The target is protein-L-isoaspartate O-methyltransferase from an unclassified alphaproteobacterium.

Target sequence: MTDFNVMRSNMVEGQILPNKITDPRLIDVLSRLPREAFVAPDQRSVAYVDDDIKIASDRYLMEPMVLARLLQALAPGPDDVSLYIGCGSGYGVAVLASLCNTVIGLECDAKLLARASELFLELEIDNAVAVAGSLDKGYAEQGPYDSVFIEGAVEHVPSVILDQLVEGGRLAAVIRSGKSLGEATIIKRVGGRYGRRVIFDAAASDLPGFKVAPGFKFVTR

Starting minibinder sequence: NEEVKQAMKRAEILIGLKNMDVSIQIVFLKIPLSKLRAFERKGYDVSDIIRQVEEALEKVKAER

In silico complex, binder last:
């Protein structure tokens, strides 16, 4: 019998606590939430490894340490209305839902969206919902947001998503501009402008739909 | 204050929404509730609309 409680405790002690995660609300939810429920049945034995887990074609559940550090740096407040881009099967949404008032999980894959919705119901998460849409458009219908989280590496953050932040709102993403390793980054809206701060270097699988247009390739004219 | 008026108007629209999945409706009602409570803490008179959203939320939860 696989003991997922032991695996979860080992993740917290071996990956979370040693890597500067100190928020007790975040540590508590990571100690309790069944990460194994958010992966395919044949991958449950590796649900707690320190790596991304493939959950669909070109889609990954972010490794625990990167997810936790970015969520802590995002610093969601208990009154925050948050957007989670790339909901996947819903694990990161469920973690964020423990830290804030409400989470909208945006997902473009219908099977992932359905699975996330099932899990929110099964786990009695009543302050999160999975909604369908293109990931690079955000979800303006319920915006603006106090916090935005992008789960996966992106080449840039589209201005249409940044414009969905409230004044003083924050966005967390791993930004990878042709490097092999991304930059875990916080972007904050202040005075109608966007400041950014790199927190750490992070390995993360790409989130599809965020490529920069190729018009920047030409140097001969 | 236009932000307060917009939050109240949105709450009225969401209270009247039909033909929506119950789980989605529950979350959508919580968004304006959170914003209106923040305005109430700032001293704006939004108590009546908060009560209406809370009543709508309890009705929707009972229909699950």
């Amino acid at each position: 019998m696989t003991d997922f409680n032991v695996m979860r405790s080992n993740m917290v002690e071996g990956q979370i606590l040693p890597n500067k995660i100190t928020d007790p609300r975040l540590i508590d939810v990571l100690s309790r939430l069944p990460r194994e429920a958010f992966v395919a049945p044949d991958q449950r034995s590796v649900a707690y490894v320190d790596d991304d887990i493939k959950i669909a074609s070109d889609r990954y559940l972010m490794e625990p340490m990167v997810l936790a550090r970015l969520l802590q740096a995002l610093a969601p407040g208990p009154d925050d209305v948050s957007l989670y881009i790339g909901c996947g099967s819903g694990y990161g949404v469920a973690v964020l839902a423990s830290l804030c008032n409400t989470v909208i999980g945006l997902e473009c894959d219908a099977k992932l969206l359905a699975r996330a919705s099932e899990l929110f119901l099964e786990l009695e998460i009543d302050n999160a919902v999975a909604v369908a849409g293109s990931l690079d458009k955000g979800y303006a219908e319920q915006g603006p947001y106090d916090s935005v989280f992008i789960e996966g590496a992106v080449e840039h953050v589209p201005s249409v998503i940044l414009d969905q932040l409230v004044e003083g709102g924050r966005l967390a993403a791993v930004i990878r501009s042709g490097k092999s390793l991304g930059e875990a980054t916080i972007i904050k809206r202040v005075g109608g402008r966007y400041g950014r701060r790199v927190i750490f270097d992070a390995a993360a699988s790409d989130l599809p739909g965020f490529k920069v247009a190729p018009g920047f390739k030409f140097v001969t004219r | 204050n236009e932000e307060v008026k917009q939050a109240m108007k949105r709450a009225e629209i969401l209270i009247g929404l039909k033909n929506m999945d119950v789980s989605i409706q529950i979350v959508f009602l919580k968004i304006p509730l959170s914003k209106l409570r923040a305005f109430e803490r700032k001293g704006y008179d939004v108590s009546d609309i908060i009560r209406q959203v809370e009543e709508a939320l309890e009705k929707v939860k009972a229909e699950r």

All structures and outcomes described here are computational predictions, evaluated at the binding interface rather than measured.

The first mutant changes binder Ala38 to Lys, at a second-helix position with no stable target contact. It comes out far ahead of the starting design in the prediction and becomes the reference. Lys38 lies against target Asp79, hydrogen-bonds to its backbone and forms a salt bridge with target Asp146. A long, positive side chain probably suits these acidic loops, which alanine cannot reach.

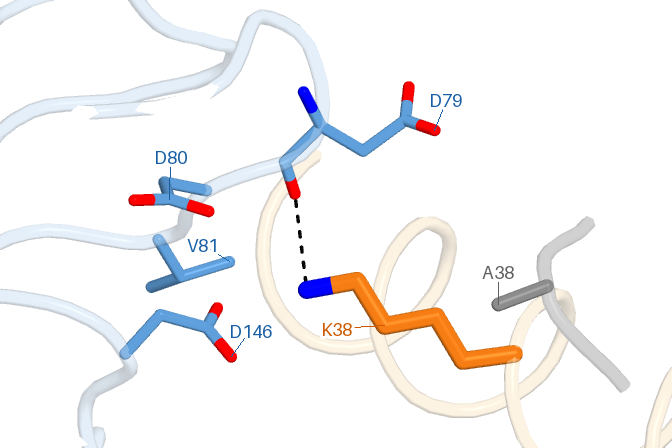
Ala38 to Lys near target Asp79 and Asp146, with the old side chain gray, the new one orange and target residues blue. Only one of the repeated predictions is pictured each time, with dashes for its possible hydrogen bonds; the discussion ignores those that don't recur across predictions.

Leu14 to Lys, in the first helix, is paired with Ile24 to Gln, in the second. The leucine grazes target Gln142, and the isoleucine rests on target Val129. The prediction puts this mutant far behind the reference. It has no reliable placement on the target, so contacts cannot show which mutation is responsible.

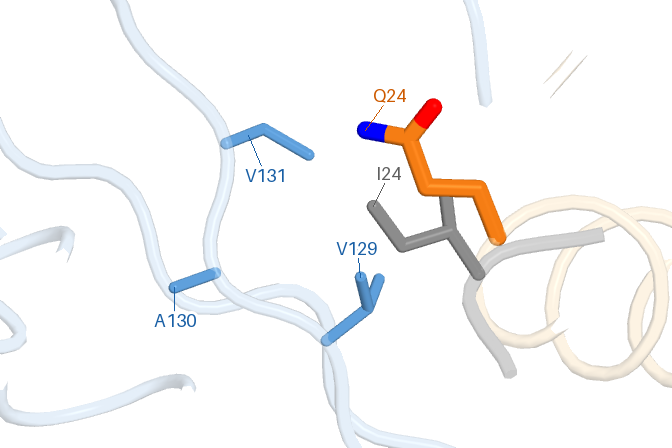
Ile24 to Gln, with target Val129 and Val131.

The next mutant combines Arg10 to His, Ile24 to Leu and Ile31 to Phe. Arg10 hydrogen-bonds to the backbone of target Gly143, Ile24 meets target Val129, and Ile31 sits among target Val81, Thr102, Ile104 and Gln142. It comes out far behind, with no dependable pose. Phenylalanine may be too bulky for that site, although the mutations are not separated.

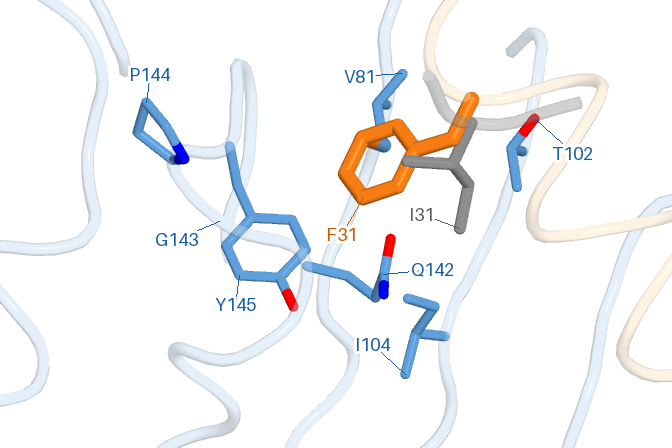
Ile31 to Phe, with target Val81, Thr102, Ile104 and Gln142.

Ser23 to Pro and Ser34 to Val both fall in the second helix. Ser23 has no lasting contact, while Ser34 hydrogen-bonds to the backbone of target Asp79. The pair comes out ahead and becomes the reference. Pro23 stays clear of the target, and Val34 lies against target Asp79 and Asn101. A snug nonpolar fit may outweigh the lost bond, though proline could also help by stiffening the start of the helix.

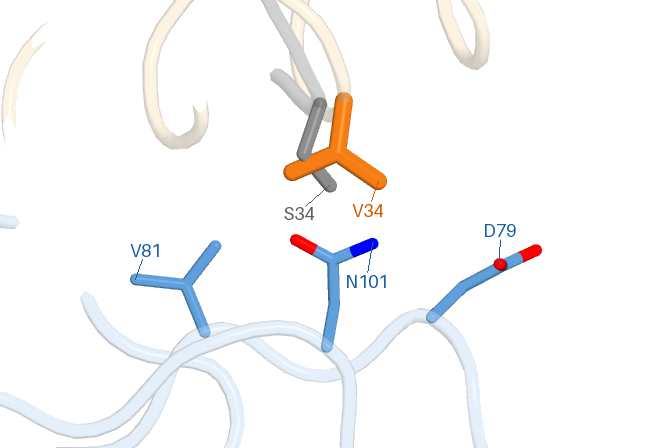
Ser34 to Val, with target Asp79, Val81 and Asn101.

Ile24 to Asn, Lys30 to Glu and Ile31 to Val are made together. The isoleucines cover the target's strand residues, while Lys30 touches target Thr102 and forms a salt bridge and a backbone hydrogen bond with target Asp126. In the prediction the mutant falls far behind. The binder adopts another pose, with Asn24 brushing target Ser117 and Leu121, Glu30 disengaged and Val31 against target Asp126. Charge repulsion and reduced hydrophobic coverage could both contribute.

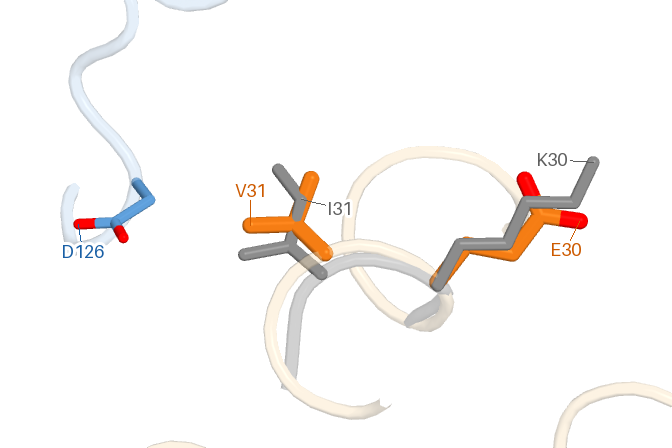
Ile31 to Val and Lys30 to Glu, with target Asp126 and the old binder superposed on the new pose.

Lys35 to Tyr replaces a residue that touches target Val81 and hydrogen-bonds to the backbone of target Gln142, Gly143 and Pro144. This mutant lands far behind the reference. Tyr35 retains only the Pro144 bond, and binder Arg10 loses hold of target Glu141. Lysine's flexible amine is probably better suited to this loop's carbonyls than a rigid phenol.

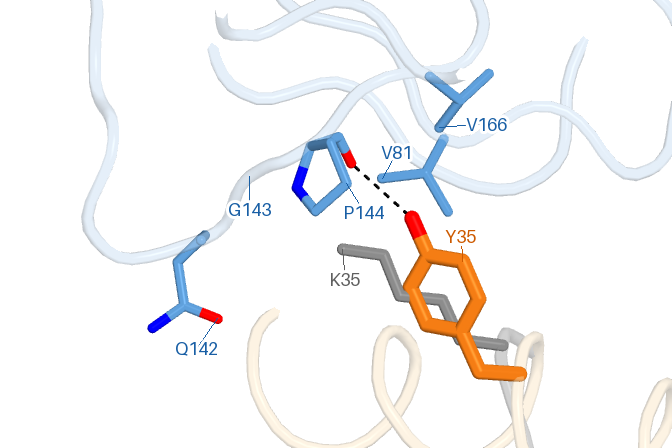
Lys35 to Tyr, with target Val81, Gln142, Gly143 and Pro144.

Val27 to Phe and Ile31 to Leu are then combined with Lys35 to Tyr. Val27 lies across target Asn127, Ala128 and Val129, beside the strand contacts of Ile31 and the loop contacts of Lys35. The prediction leaves the mutant far behind. No convincing pose emerges, and because Tyr35 is damaging by itself, the other two mutations cannot be judged.

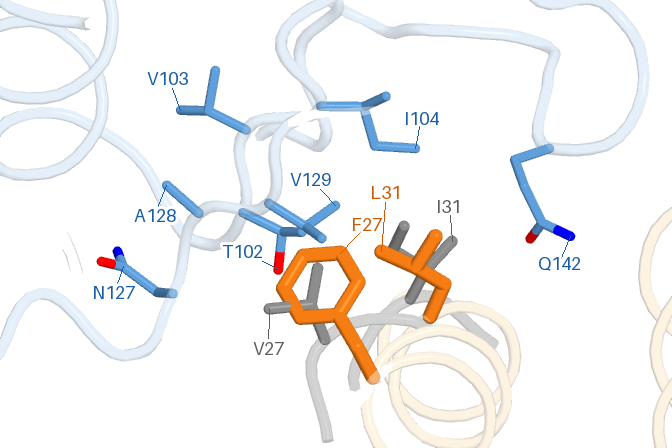
Val27 to Phe and Ile31 to Leu, with target Thr102, Ile104, Ala128 and Val129.

Val34 to Asn alters the residue resting on target Asp79 and Asn101. It comes out far behind. Asn34 restores the backbone hydrogen bond to Asp79 and touches target Val81 and Asn101, but binder Lys35 loses Val81. Given the earlier serine, this position seems to value a compact nonpolar shape over that bond.

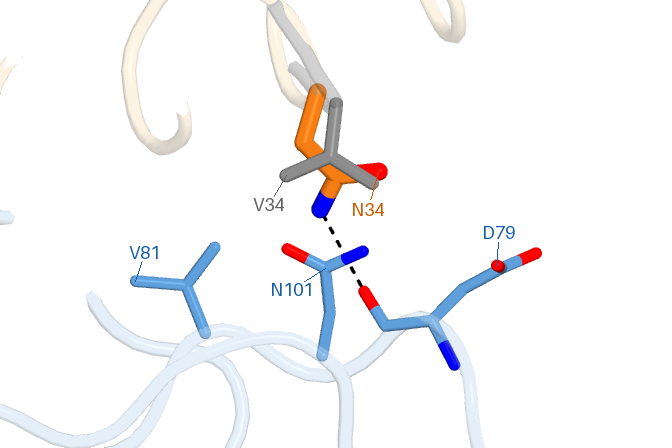
Val34 to Asn, with target Asp79, Val81 and Asn101.

Ala7 to Ile in the first helix and Asn19 to Asp in the connecting loop accompany Ile24 to Gln. Only Ile24 has a steady partner, target Val129. This combination moves ahead in the prediction and is the new reference. Gln24 keeps that contact, Ile7 and Asp19 make none, and binder Arg64 gains a salt bridge with target Asp126. The gain cannot be assigned to one mutation, but glutamine is evidently tolerated here, casting suspicion on Lys14 in the second mutant.

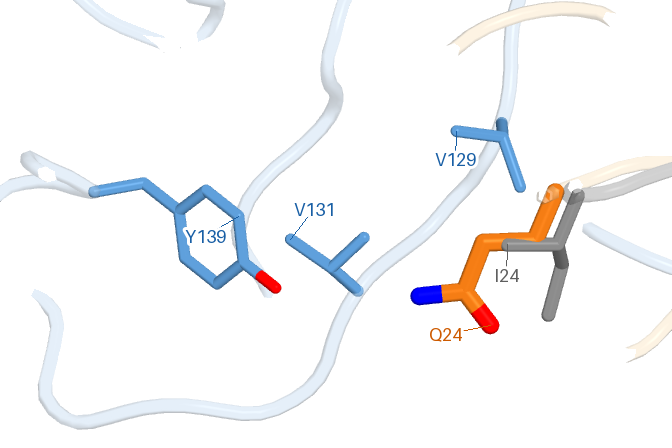
Ile24 to Gln, with target Val129, Val131 and Tyr139.

Arg10 to Leu, Lys35 to Ala and Lys38 to Ala remove side chains that bond to target Gly143, to target Pro144, and to target Asp79 and Asp146, respectively. The mutant comes out far behind. None of the replacements engages the target, and binder Arg41 loses its salt bridge with Asp79. The basic residues probably anchor the binder collectively.

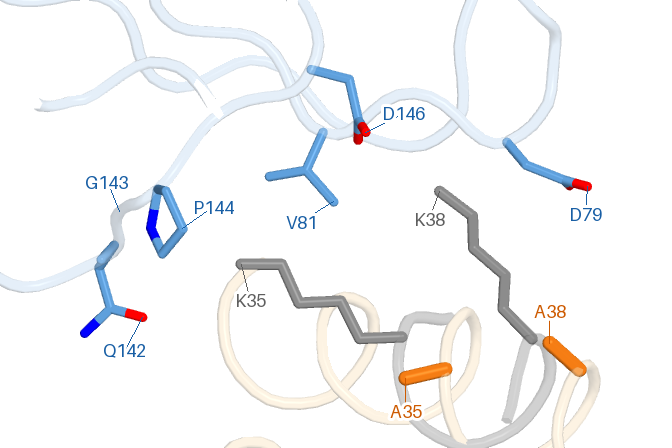
Lys35 to Ala and Lys38 to Ala, with target Asp79, Pro144 and Asp146.

Phe28 to Tyr is tested with Lys30 to Pro. The phenyl ring contacts target Ile104, Val131, Tyr139 and Gln142, and the lysine touches target Thr102. Together they fall far behind in the prediction. Tyr28 lies against target Val129 and Gln142, Pro30 only skims target Asn101 and Thr102, and binder Ile31 loses Ile104. Proline, lacking a backbone NH, may distort the binding helix.

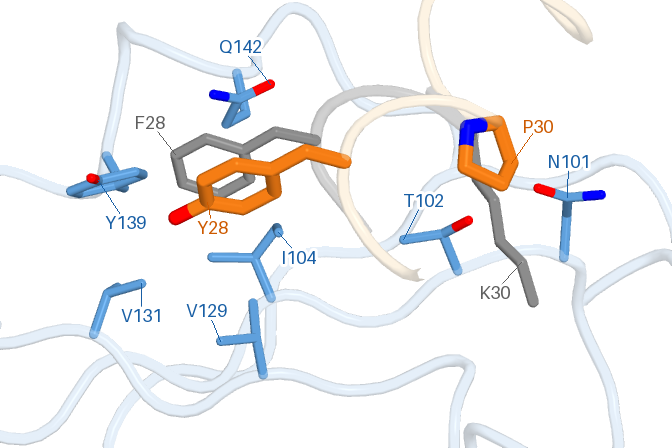
Phe28 to Tyr and Lys30 to Pro, with target Thr102, Ile104, Val129 and Gln142.

Arg10 to Glu and Phe28 to Gln replace the partner of target Gly143 and the ring beside target Ile104 and Tyr139. This mutant also ends far behind. Glu10 merely brushes target Glu141, as Gln28 does target Gln142. An acid near Glu141 and a polar group on a hydrophobic patch are both plausible liabilities.

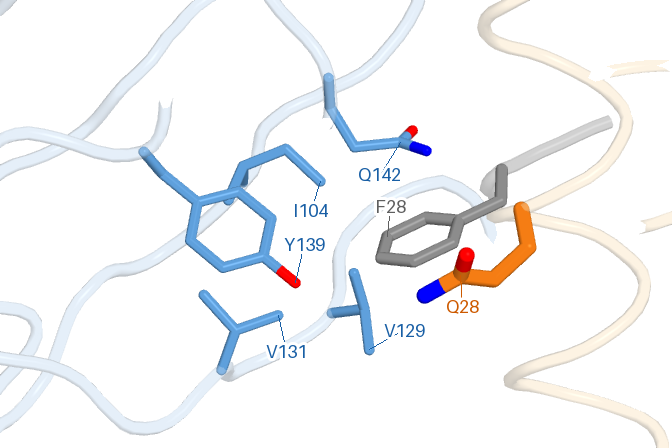
Phe28 to Gln, with target Ile104, Tyr139 and Gln142.

Phe28 to Tyr is next made alone, in the site lined by target Ile104, Val131, Tyr139 and Gln142. It comes out about level, and the reference is unchanged. Tyr28 keeps Ile104 and Gln142 and hydrogen-bonds to Tyr139, while binder Arg10 loses target Gly143 and binder Lys35 loses target Val81. These changes may cancel, and the result implicates Pro30 in the earlier pair.

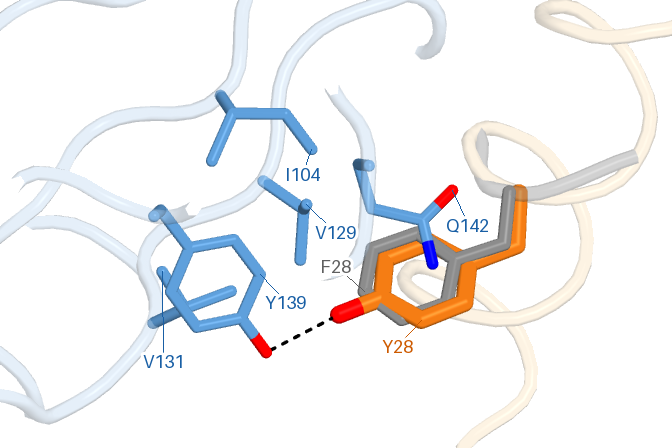
Phe28 to Tyr, with target Ile104, Val131, Tyr139 and Gln142.

Phe28 to Leu puts an aliphatic side chain into the same site. The prediction places it far behind. Leu28 reaches only target Gln142, and binder Arg64 loses its salt bridge. Hydrophobicity alone appears insufficient without the breadth of an aromatic ring.

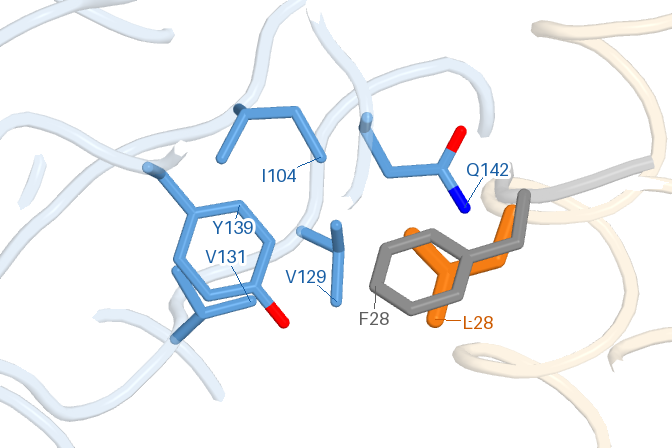
Phe28 to Leu, with target Ile104, Tyr139 and Gln142.

Arg10 to Asp and Leu14 to Gly are joined by Arg64 to Glu at the C-terminus. The arginines bond to target Gly143 and Asp126, respectively, and Leu14 has no steady partner. The mutant comes out behind. None of the new residues holds a contact, and binder Phe28 loses target Val131 and Tyr139. The charge reversals may be responsible, or glycine may loosen the first helix.

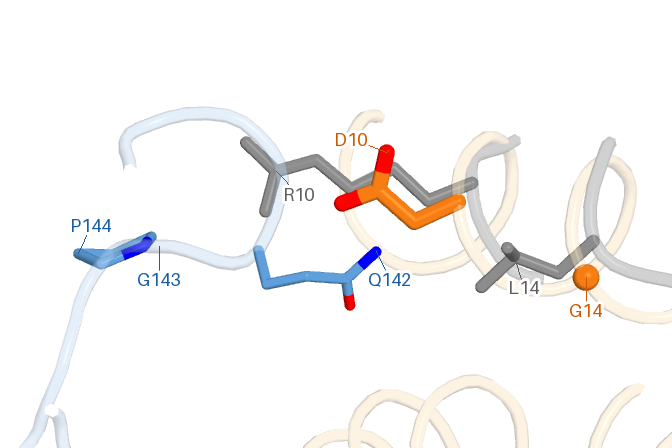
Arg10 to Asp and Leu14 to Gly, with target Gln142, Gly143 and Pro144.

Arg10 to Ile, Gln24 to Leu and Lys38 to Asn change the partners of target Gly143, of target Val129, and of target Asp79 and Asp146. This set drops far behind the reference. Leu24 still meets Val129, but Ile10 and Asn38 are disengaged. Losing the two basic side chains is the likelier cause.

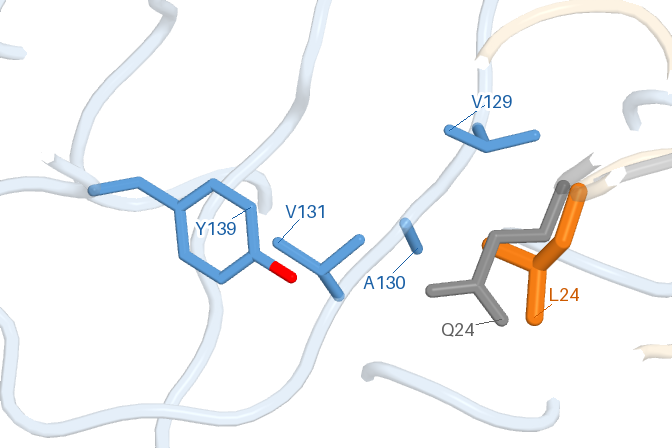
Gln24 to Leu, with target Val129, Val131 and Tyr139.

Leu17 to Val in the loop and Pro32 to Val in the second helix are combined with Phe28 to Tyr. Only Phe28 contacts the target, around Ile104 and Tyr139. The mutant comes out ahead in the prediction and becomes the reference. Tyr28 touches target Ile104 and Gln142 and hydrogen-bonds to Tyr139, while neither valine makes a stable contact. Since tyrosine alone is neutral, the valines probably contribute indirectly, perhaps because removing Pro32 regularizes the helix.

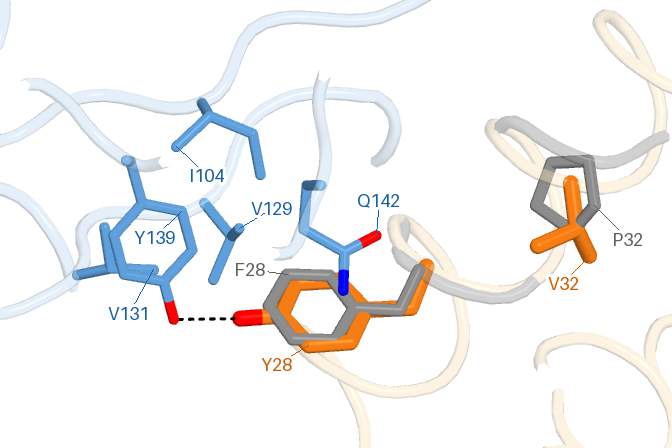
Phe28 to Tyr and Pro32 to Val, with target Ile104, Tyr139 and Gln142.

This last mutant is the best overall, far ahead of the starting design and with a confidently predicted interface. It carries Ile7, Val17, Asp19, Pro23, Gln24, Tyr28, Val32, Val34 and Lys38.

Final sequence: NEEVKQIMKRAEILIGVKDMDVPQQIVYLKIVLVKLRKFERKGYDVSDIIRQVEEALEKVKAER

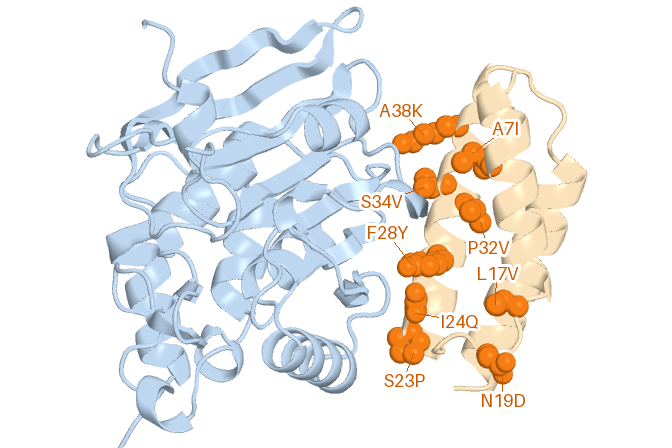
The final complex, with the target pale blue, the binder pale orange and side chains that differ from the start as orange spheres.

The predictions favor a helix that lays nonpolar side chains across the target's strands and basic ones along the surrounding loops. Binder position 28 needs an aromatic ring, Phe or Tyr, against target Ile104 and Tyr139. Val27 and Ile31 complete this core, although their replacements are only tested in combination. Position 34 prefers valine beside target Asp79 and Asn101, and position 24 accepts Ile or Gln over target Val129.

Around the core, the clearest predicted preferences are for binder Lys38 at target Asp79 and Asp146, and binder Lys35 at the backbone of target Pro144. Binder Arg10 bonds to target residues 141 to 143, Arg41 pairs with target Asp79, and Lys30 and Arg64 pair with target Asp126. The predictions disfavor Leu28, Asn34 and Tyr35 and, less directly, removal or reversal of these positive charges and proline in the middle of the binding helix.